User: The target is primosomal replication protein N from Derxia.

Target sequence: MTRESTATAQAPSNTVVLAAQIVERGQVRYTPAGVPVLELRLGHASQCIEAGAPRQVAFEAAAVALGPMALRADAAPAGCTLRFEGFLAQKSLKSKTLVIHITNISAPVADT

Starting nanobody, numbered sequentially along the chain: EVQLVESGGGLVQAGGSLRLSCVASGITVSTNFMAWYRQPPGNERDWVATIYKSWIEYADSVKGRFTVSRDNAKNTLYLQMNSLEPEDTATYYCWDFQNNIWGQGTLVTVSS

Backbone model:
């Protein structure tokens, strides 16, 4: 048996990578199946290059973490900048609001 | 076993300076994502500064007054605090992201 499910291939891409701070964090809750869930708000600010010119970008985004990632996000302290990876999904089937589903939290990218 | 031990706190007059130390064992401060936090009396912990390789970041409230650094030979993280004000009174903690470990804290009291 390998892992089968192996390194998961995602045929169409849906990936978010964001340097952000936890600006708001809810309480860990559990689904009826016992899966932990944590809702977060992430704050981001940076300067990006768009059409050859610098642009200031700042926003907050809703995020959620499930399973072991919920426990990791709950333990992470607020305020400092962290690197979040994940994918976008609708908040619910009837909502047009997007939420970042966090799949990894790591140190921000360091210069070499 | 990972351990972080802060020291260097004490009583200082407003406008004064103080240097805090965080001696680490079981990890390597030069490669780990490390941060300073502080907890004012009766309040929650607030982020102060982060250091990771060449990445250094400060909270707005301390920019220009506090400097984080490290001594790799002594495996020690420092926080140099200048132009101290009574609002800087807090217990100061160092934190290691990789293991999610906190030190015991060192108390800084700034009198007017």
């Amino acid at each position: 048996m390998t892992r089968e499910s192996t390194a998961t291939a995602q045929a169409p891409s849906n990936t978010v990578v964001l340097a952000a701070q936890i600006v708001e964090r809810g309480q860990v809750r559990y689904t009826p199946a016992g899966v932990p869930v944590l809702e977060l708000r992430l704050g981001h600010a940076s300067q990006c290059i768009e059409a050859g010119a610098p642009r200031q970008v700042a926003f907050e985004a809703a995020a959620v973490a499930l399973g072991p990632m919920a426990l990791r996000a709950d333990a992470a302290p607020a305020g400092c900048t962290l690197r979040f990876e994940g994918f976008l999904a609708q908040k619910s089937l009837k909502s047009k609001t997007l939420v970042i589903h966090i799949t990894n939290i790591s140190a921000p990218v360091a210069d070499t | 076993e990972v351990q972080l031990v802060e020291s260097g706190g004490g009583l200082v007059q407003a406008g004064g300076s103080l240097r805090l130390s965080c001696v680490a064992s079981g990890i390597t401060v030069s490669t780990n994502f490390m941060a300073w936090y502080r907890q004012p009396p009766g309040n929650e912990r607030d982020w102060v500064a982060t250091i990771y390789k060449s990445w250094i970041e400060y909270a707005d409230s301390v920019k220009g007054r506090f400097t984080v650094s490290r001594d790799n030979a002594k495996n020690t993280l420092y926080l140099q605090m200048n132009s101290l004000e009574p609002e800087d009174t807090a217990t100061y903690y160092c934190w290691d992201f990789q293991n999610n470990i906190w030190g015991q804290g060192t108390l800084v009291t700034v009198s007017s």

Reply: All structures and effects described here come from computational prediction, and none has been confirmed by experiment.

User: What does Trp55→Phe do in the nanobody's CDR2?

Reply: It is strongly disfavored by the calculation. Trp55 rests against the target's Thr81 and Pro108, whereas the mutant has no reliably predicted binding arrangement. The smaller ring may cover too little surface to secure this version of the interface.

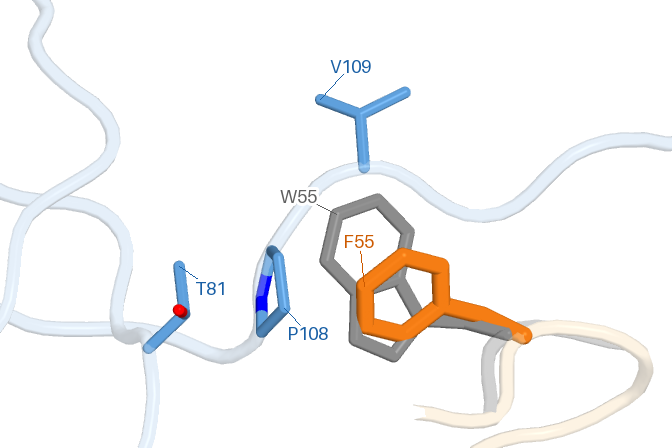
Trp55→Phe overlaid on the template's pose near Thr81, Pro108 and Val109, with the old side chain gray, the new one orange and target residues blue. Only one of the repeated predictions is pictured each time, with dashes for its possible hydrogen bonds; the discussion ignores those that don't recur across predictions.

User: And Tyr52→Phe, in the same loop?

Reply: The calculation strongly disfavors it. Tyr52 lies against the target's Ala107 and Ala110. Only a hydroxyl is removed, yet the nanobody can no longer be placed with confidence, which those contacts do not explain.

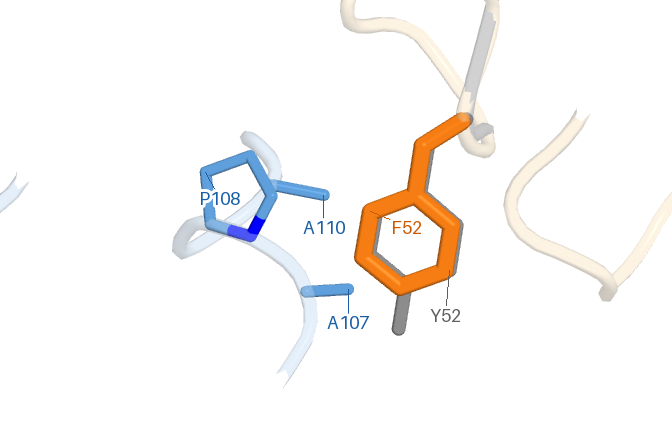
Tyr52→Phe overlaid on the template's pose, beside target Ala107, Pro108 and Ala110.

User: What about Tyr52→Ile?

Reply: This is also heavily disfavored, with no dependable pose. A branched side chain may cover the two target alanines poorly, but since Phe fares badly here too, ring loss cannot be the whole explanation.

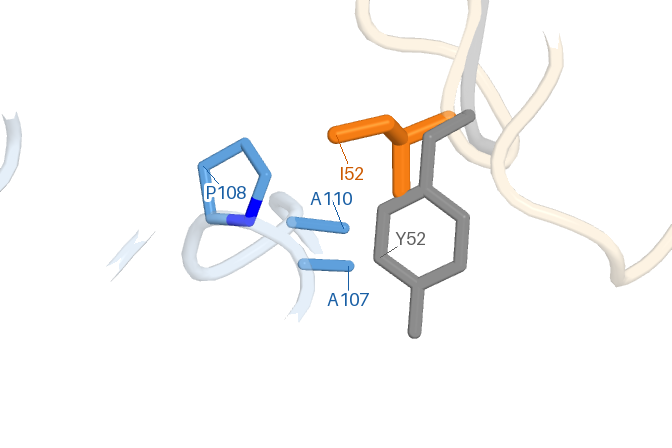
Tyr52→Ile overlaid on the template's pose, beside target Ala107, Pro108 and Ala110.

User: How does Phe97→Tyr fare in CDR3?

Reply: It is strongly disfavored. Phe97 packs against Leu82, Ile105 and Ser106 on the target's strands, and the mutant's placement is uncertain. An added hydroxyl could be hard to fit into this largely nonpolar patch.

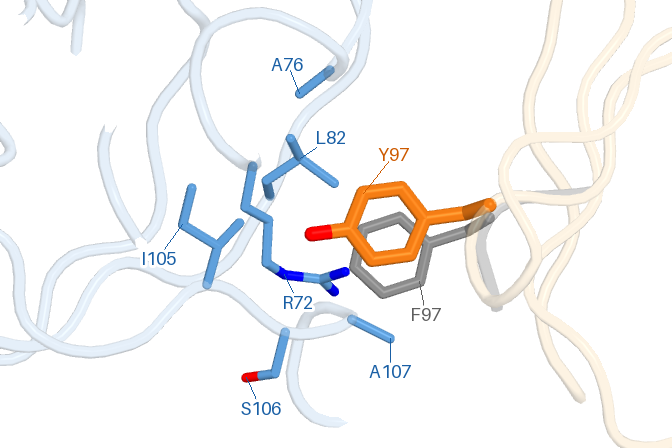
Phe97→Tyr overlaid on the template's pose, among target residues including Leu82, Ile105 and Ser106.

User: What happens with Phe33→Leu in CDR1?

Reply: The calculation disfavors it by a wide margin. Phe33 spans the target's Leu82, Ala107 and Pro108, while the mutant yields no trustworthy pose. Leucine stays hydrophobic but probably lacks the broad, flat face needed to bridge them.

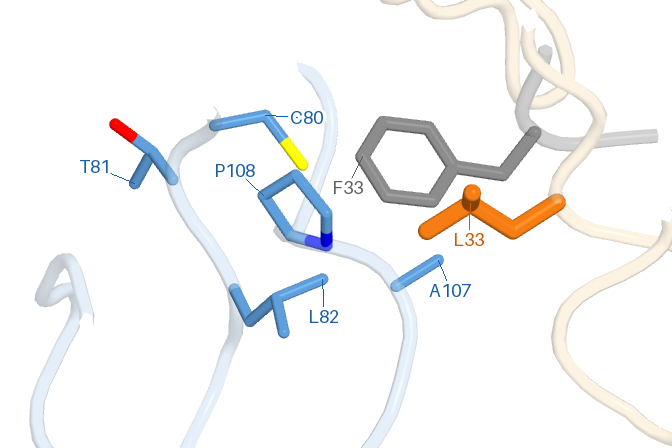
Phe33→Leu with target residues including Leu82, Ala107 and Pro108.

User: And Gln98→Glu, in CDR3?

Reply: It is strongly favored and becomes the template. Neither side chain makes steady contact with the target, although the nanobody's Trp95 gains packing against target Cys80. The new negative charge may influence how CDR3 sits, but direct contacts do not account for so large a gain.

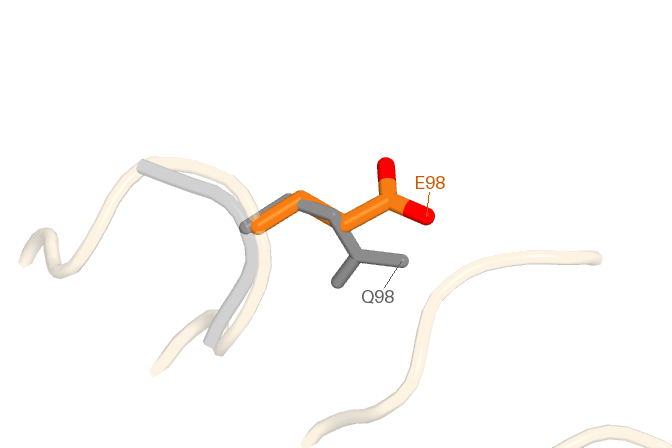
Gln98→Glu, with no target residue near enough to draw.

User: On that template, what does Glu57→Tyr do in CDR2?

Reply: It is sharply disfavored. Glu57 hydrogen-bonds to the target's Thr81, and with tyrosine no convincing pose emerges. A bulky ring likely cannot reproduce the bonding geometry of the flexible carboxylate side chain.

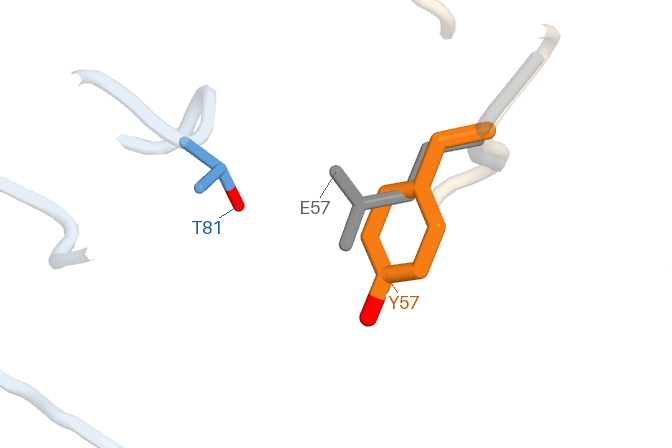
Glu57→Tyr overlaid on the template's pose, beside target Thr81.

User: How about Phe97→Trp?

Reply: The calculation strongly disfavors it. In this template Phe97 touches target Leu82, Ser106 and Ala107. Tryptophan loses Ala107 but adds Arg72, Ala76, Pro77 and Ile105, and the nanobody's Phe33 and Glu57 also gain contacts. However, its Trp95 comes off target Cys80 and its Trp102 off Pro77. The larger ring seems to displace neighboring packing, so more contacts need not mean a better fit.

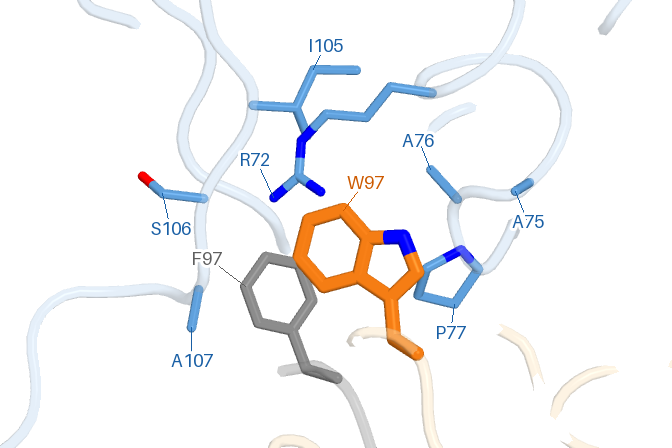
Phe97→Trp among target residues including Arg72, Ala76, Pro77 and Ile105.

User: What of Asn100→Ile, further along CDR3?

Reply: It is disfavored. Asn100 only grazes Ala75 in a target helix, while isoleucine packs against it. The nanobody's Glu57 gains a bond to the Thr81 backbone and Phe97 trades Ala107 for Arg72, but Trp95 again loses Cys80 and Trp102 loses Pro77. Those losses plausibly outweigh the gains.

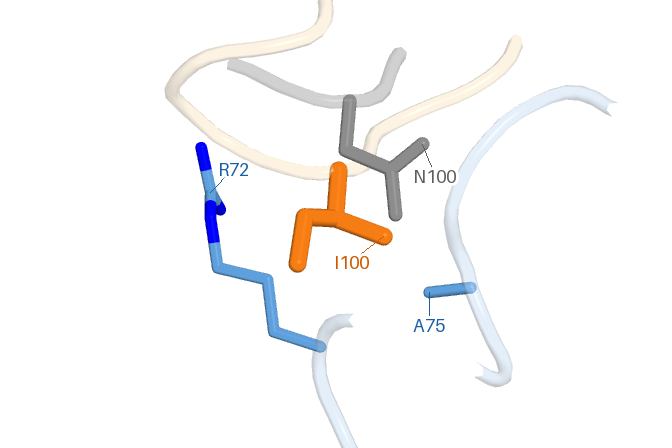
Asn100→Ile near target Arg72 and Ala75.

User: What does Tyr52→Phe do now that Glu98 is present?

Reply: The calculation is essentially indifferent, and Tyr52 stays. Both rings pack against target Ala107 and Ala110, so the hydroxyl appears dispensable here. The earlier penalty may reflect a more fragile starting interface.

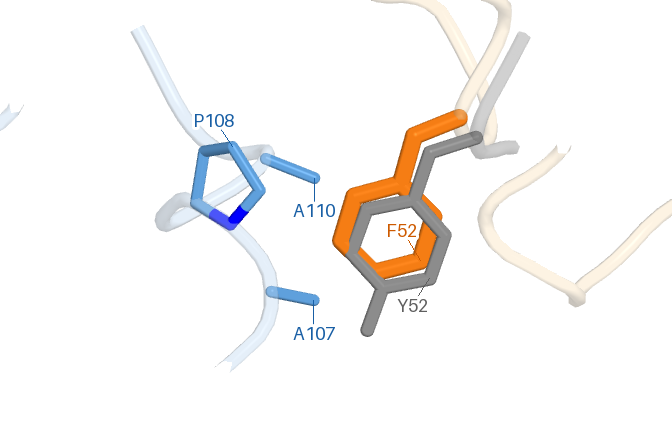
Tyr52→Phe beside target Ala107, Pro108 and Ala110.

User: And Trp55→Phe on this template?

Reply: This time it is favored, and it is carried forward. Phenylalanine keeps the packing on target Pro108 and gives up Thr81. That does not explain the gain, but it suggests a smaller ring suffices once Glu98 is present. The same mutation can have opposite effects in different backgrounds.

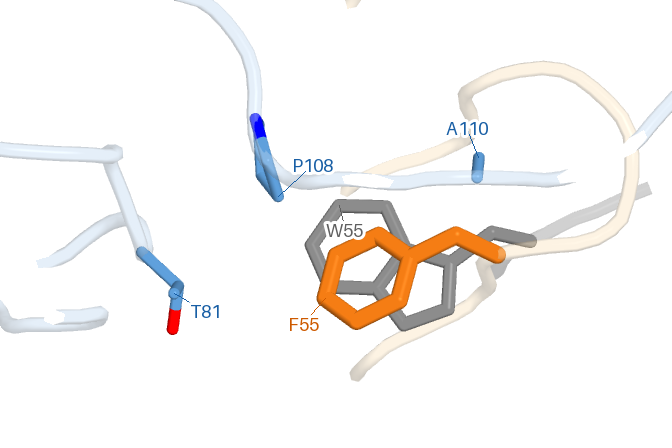
Trp55→Phe near target Thr81, Pro108 and Ala110.

User: What follows from Phe55→Asp?

Reply: It is heavily disfavored. The packing on target Pro108 disappears, and aspartate merely brushes Val109, Ala110 and Asp111. Proline offers a nonpolar surface suited to an aromatic ring, and a carboxylate near the target's Asp111 may also be repelled.

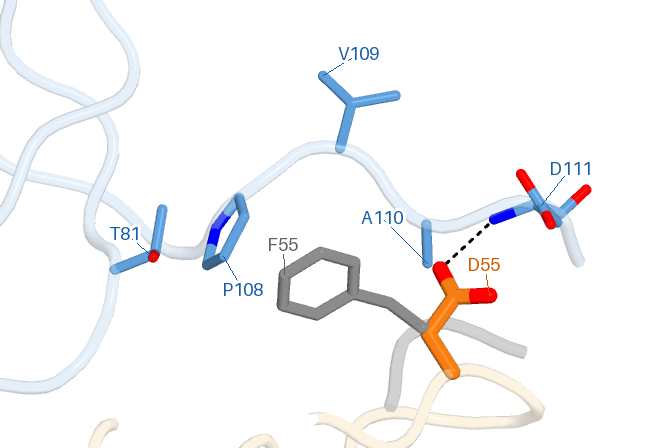
Phe55→Asp with target residues including Pro108, Val109, Ala110 and Asp111.

User: How does Thr50→Ser fare in CDR2?

Reply: The calculation favors it, so it joins the template. Both residues make only glancing contact with target Cys80. Dropping a methyl group may give neighboring side chains room, though the contacts show no clear cause.

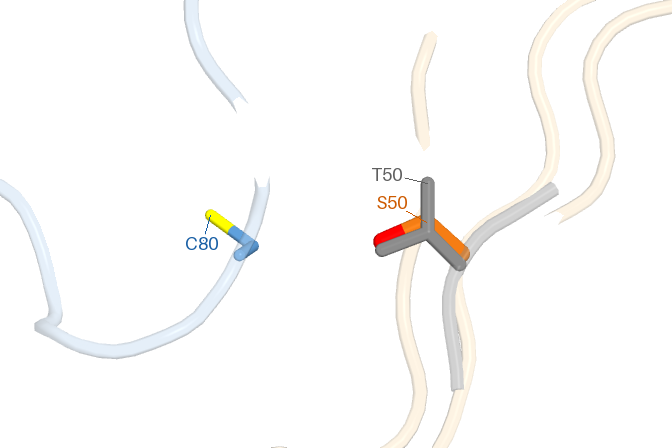
Thr50→Ser beside target Cys80.

User: What about Glu57→Phe?

Reply: It is strongly disfavored. The hydrogen bond to target Thr81 is lost, phenylalanine finds no lasting contact, and the nanobody's Phe55 slips off Pro108. Together with the tyrosine mutant, this suggests that Glu57's polar link helps position CDR2.

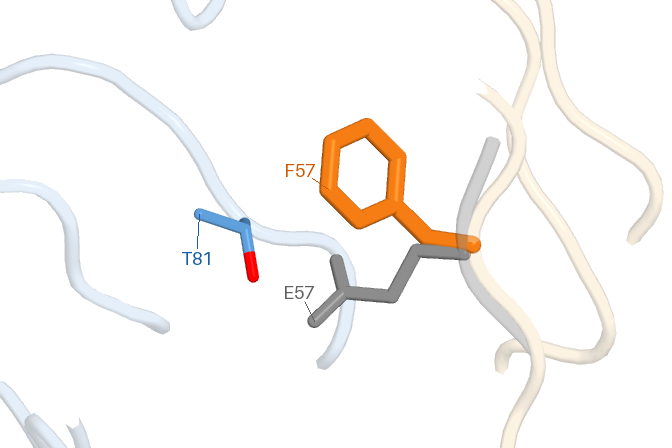
Glu57→Phe beside target Thr81.

User: And Lys53→Leu, also in CDR2?

Reply: The calculation disfavors it. Lys53 hardly reaches target Ala110, whereas leucine packs against it, but the nanobody's Phe97 loses Ile105. Extra packing at the edge may come at the expense of a more central contact.

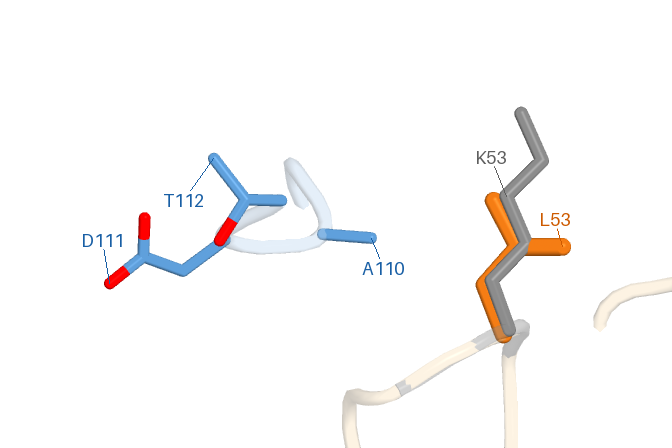
Lys53→Leu near target Ala110, Asp111 and Thr112.

User: What does Trp95→His do in CDR3?

Reply: It is strongly disfavored. Trp95 covers target Pro77 and Cys80, and the mutant has no reliable pose. Histidine's smaller, more polar ring probably cannot fill that space.

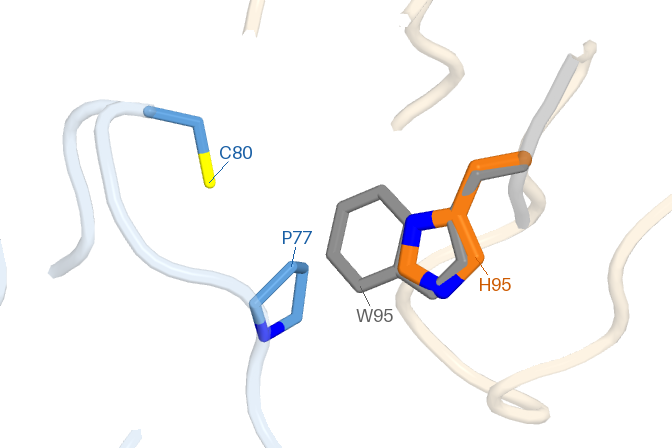
Trp95→His overlaid on the template's pose, beside target Pro77 and Cys80.

User: Which design is best overall?

Reply: The one carrying Gln98→Glu, Trp55→Phe and Thr50→Ser. The calculation strongly favors it over the start and predicts its interface with confidence.

Its sequence is: EVQLVESGGGLVQAGGSLRLSCVASGITVSTNFMAWYRQPPGNERDWVASIYKSFIEYADSVKGRFTVSRDNAKNTLYLQMNSLEPEDTATYYCWDFENNIWGQGTLVTVSS

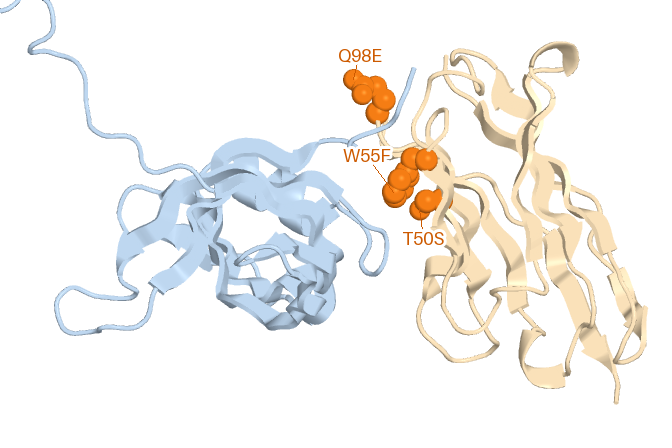
The final complex, with the target pale blue, the nanobody pale orange and the side chains that differ from the start as orange spheres.

User: What does this target want from a binder?

Reply: The predictions favor aromatic side chains laid over its nonpolar loops and strands. The nanobody's Trp95, with framework Tyr37, Trp47 and Trp102, covers the target loop from Pro77 to Cys80. Phe33 and Phe97 share target Leu82 and Ala107, with Phe33 reaching Pro108 and Phe97 reaching Ile105 and Ser106. Tyr52 and Phe55 lie over target Pro108 and Ala110; with Glu98 present, position 52 accepts Tyr or Phe, and position 55 does better with Phe than Trp.

Hydrogen bonds complete the modelled interface: Glu57 to target Thr81, Tyr37 to the Ala78 backbone and Ser54 to the Asp111 backbone. The framework residues and Ser54 are not varied, so their importance is inferred from contacts alone. Glu98 and Ser50 are favored despite little or no direct contact.

The calculation disfavors smaller side chains at nanobody positions 33 and 95, a larger or more polar ring at 97, aspartate at 55 and aromatic replacements for Glu57. It also disfavors the hydrophobic substitutions at 53 and 100, which gain peripheral packing while central contacts are lost.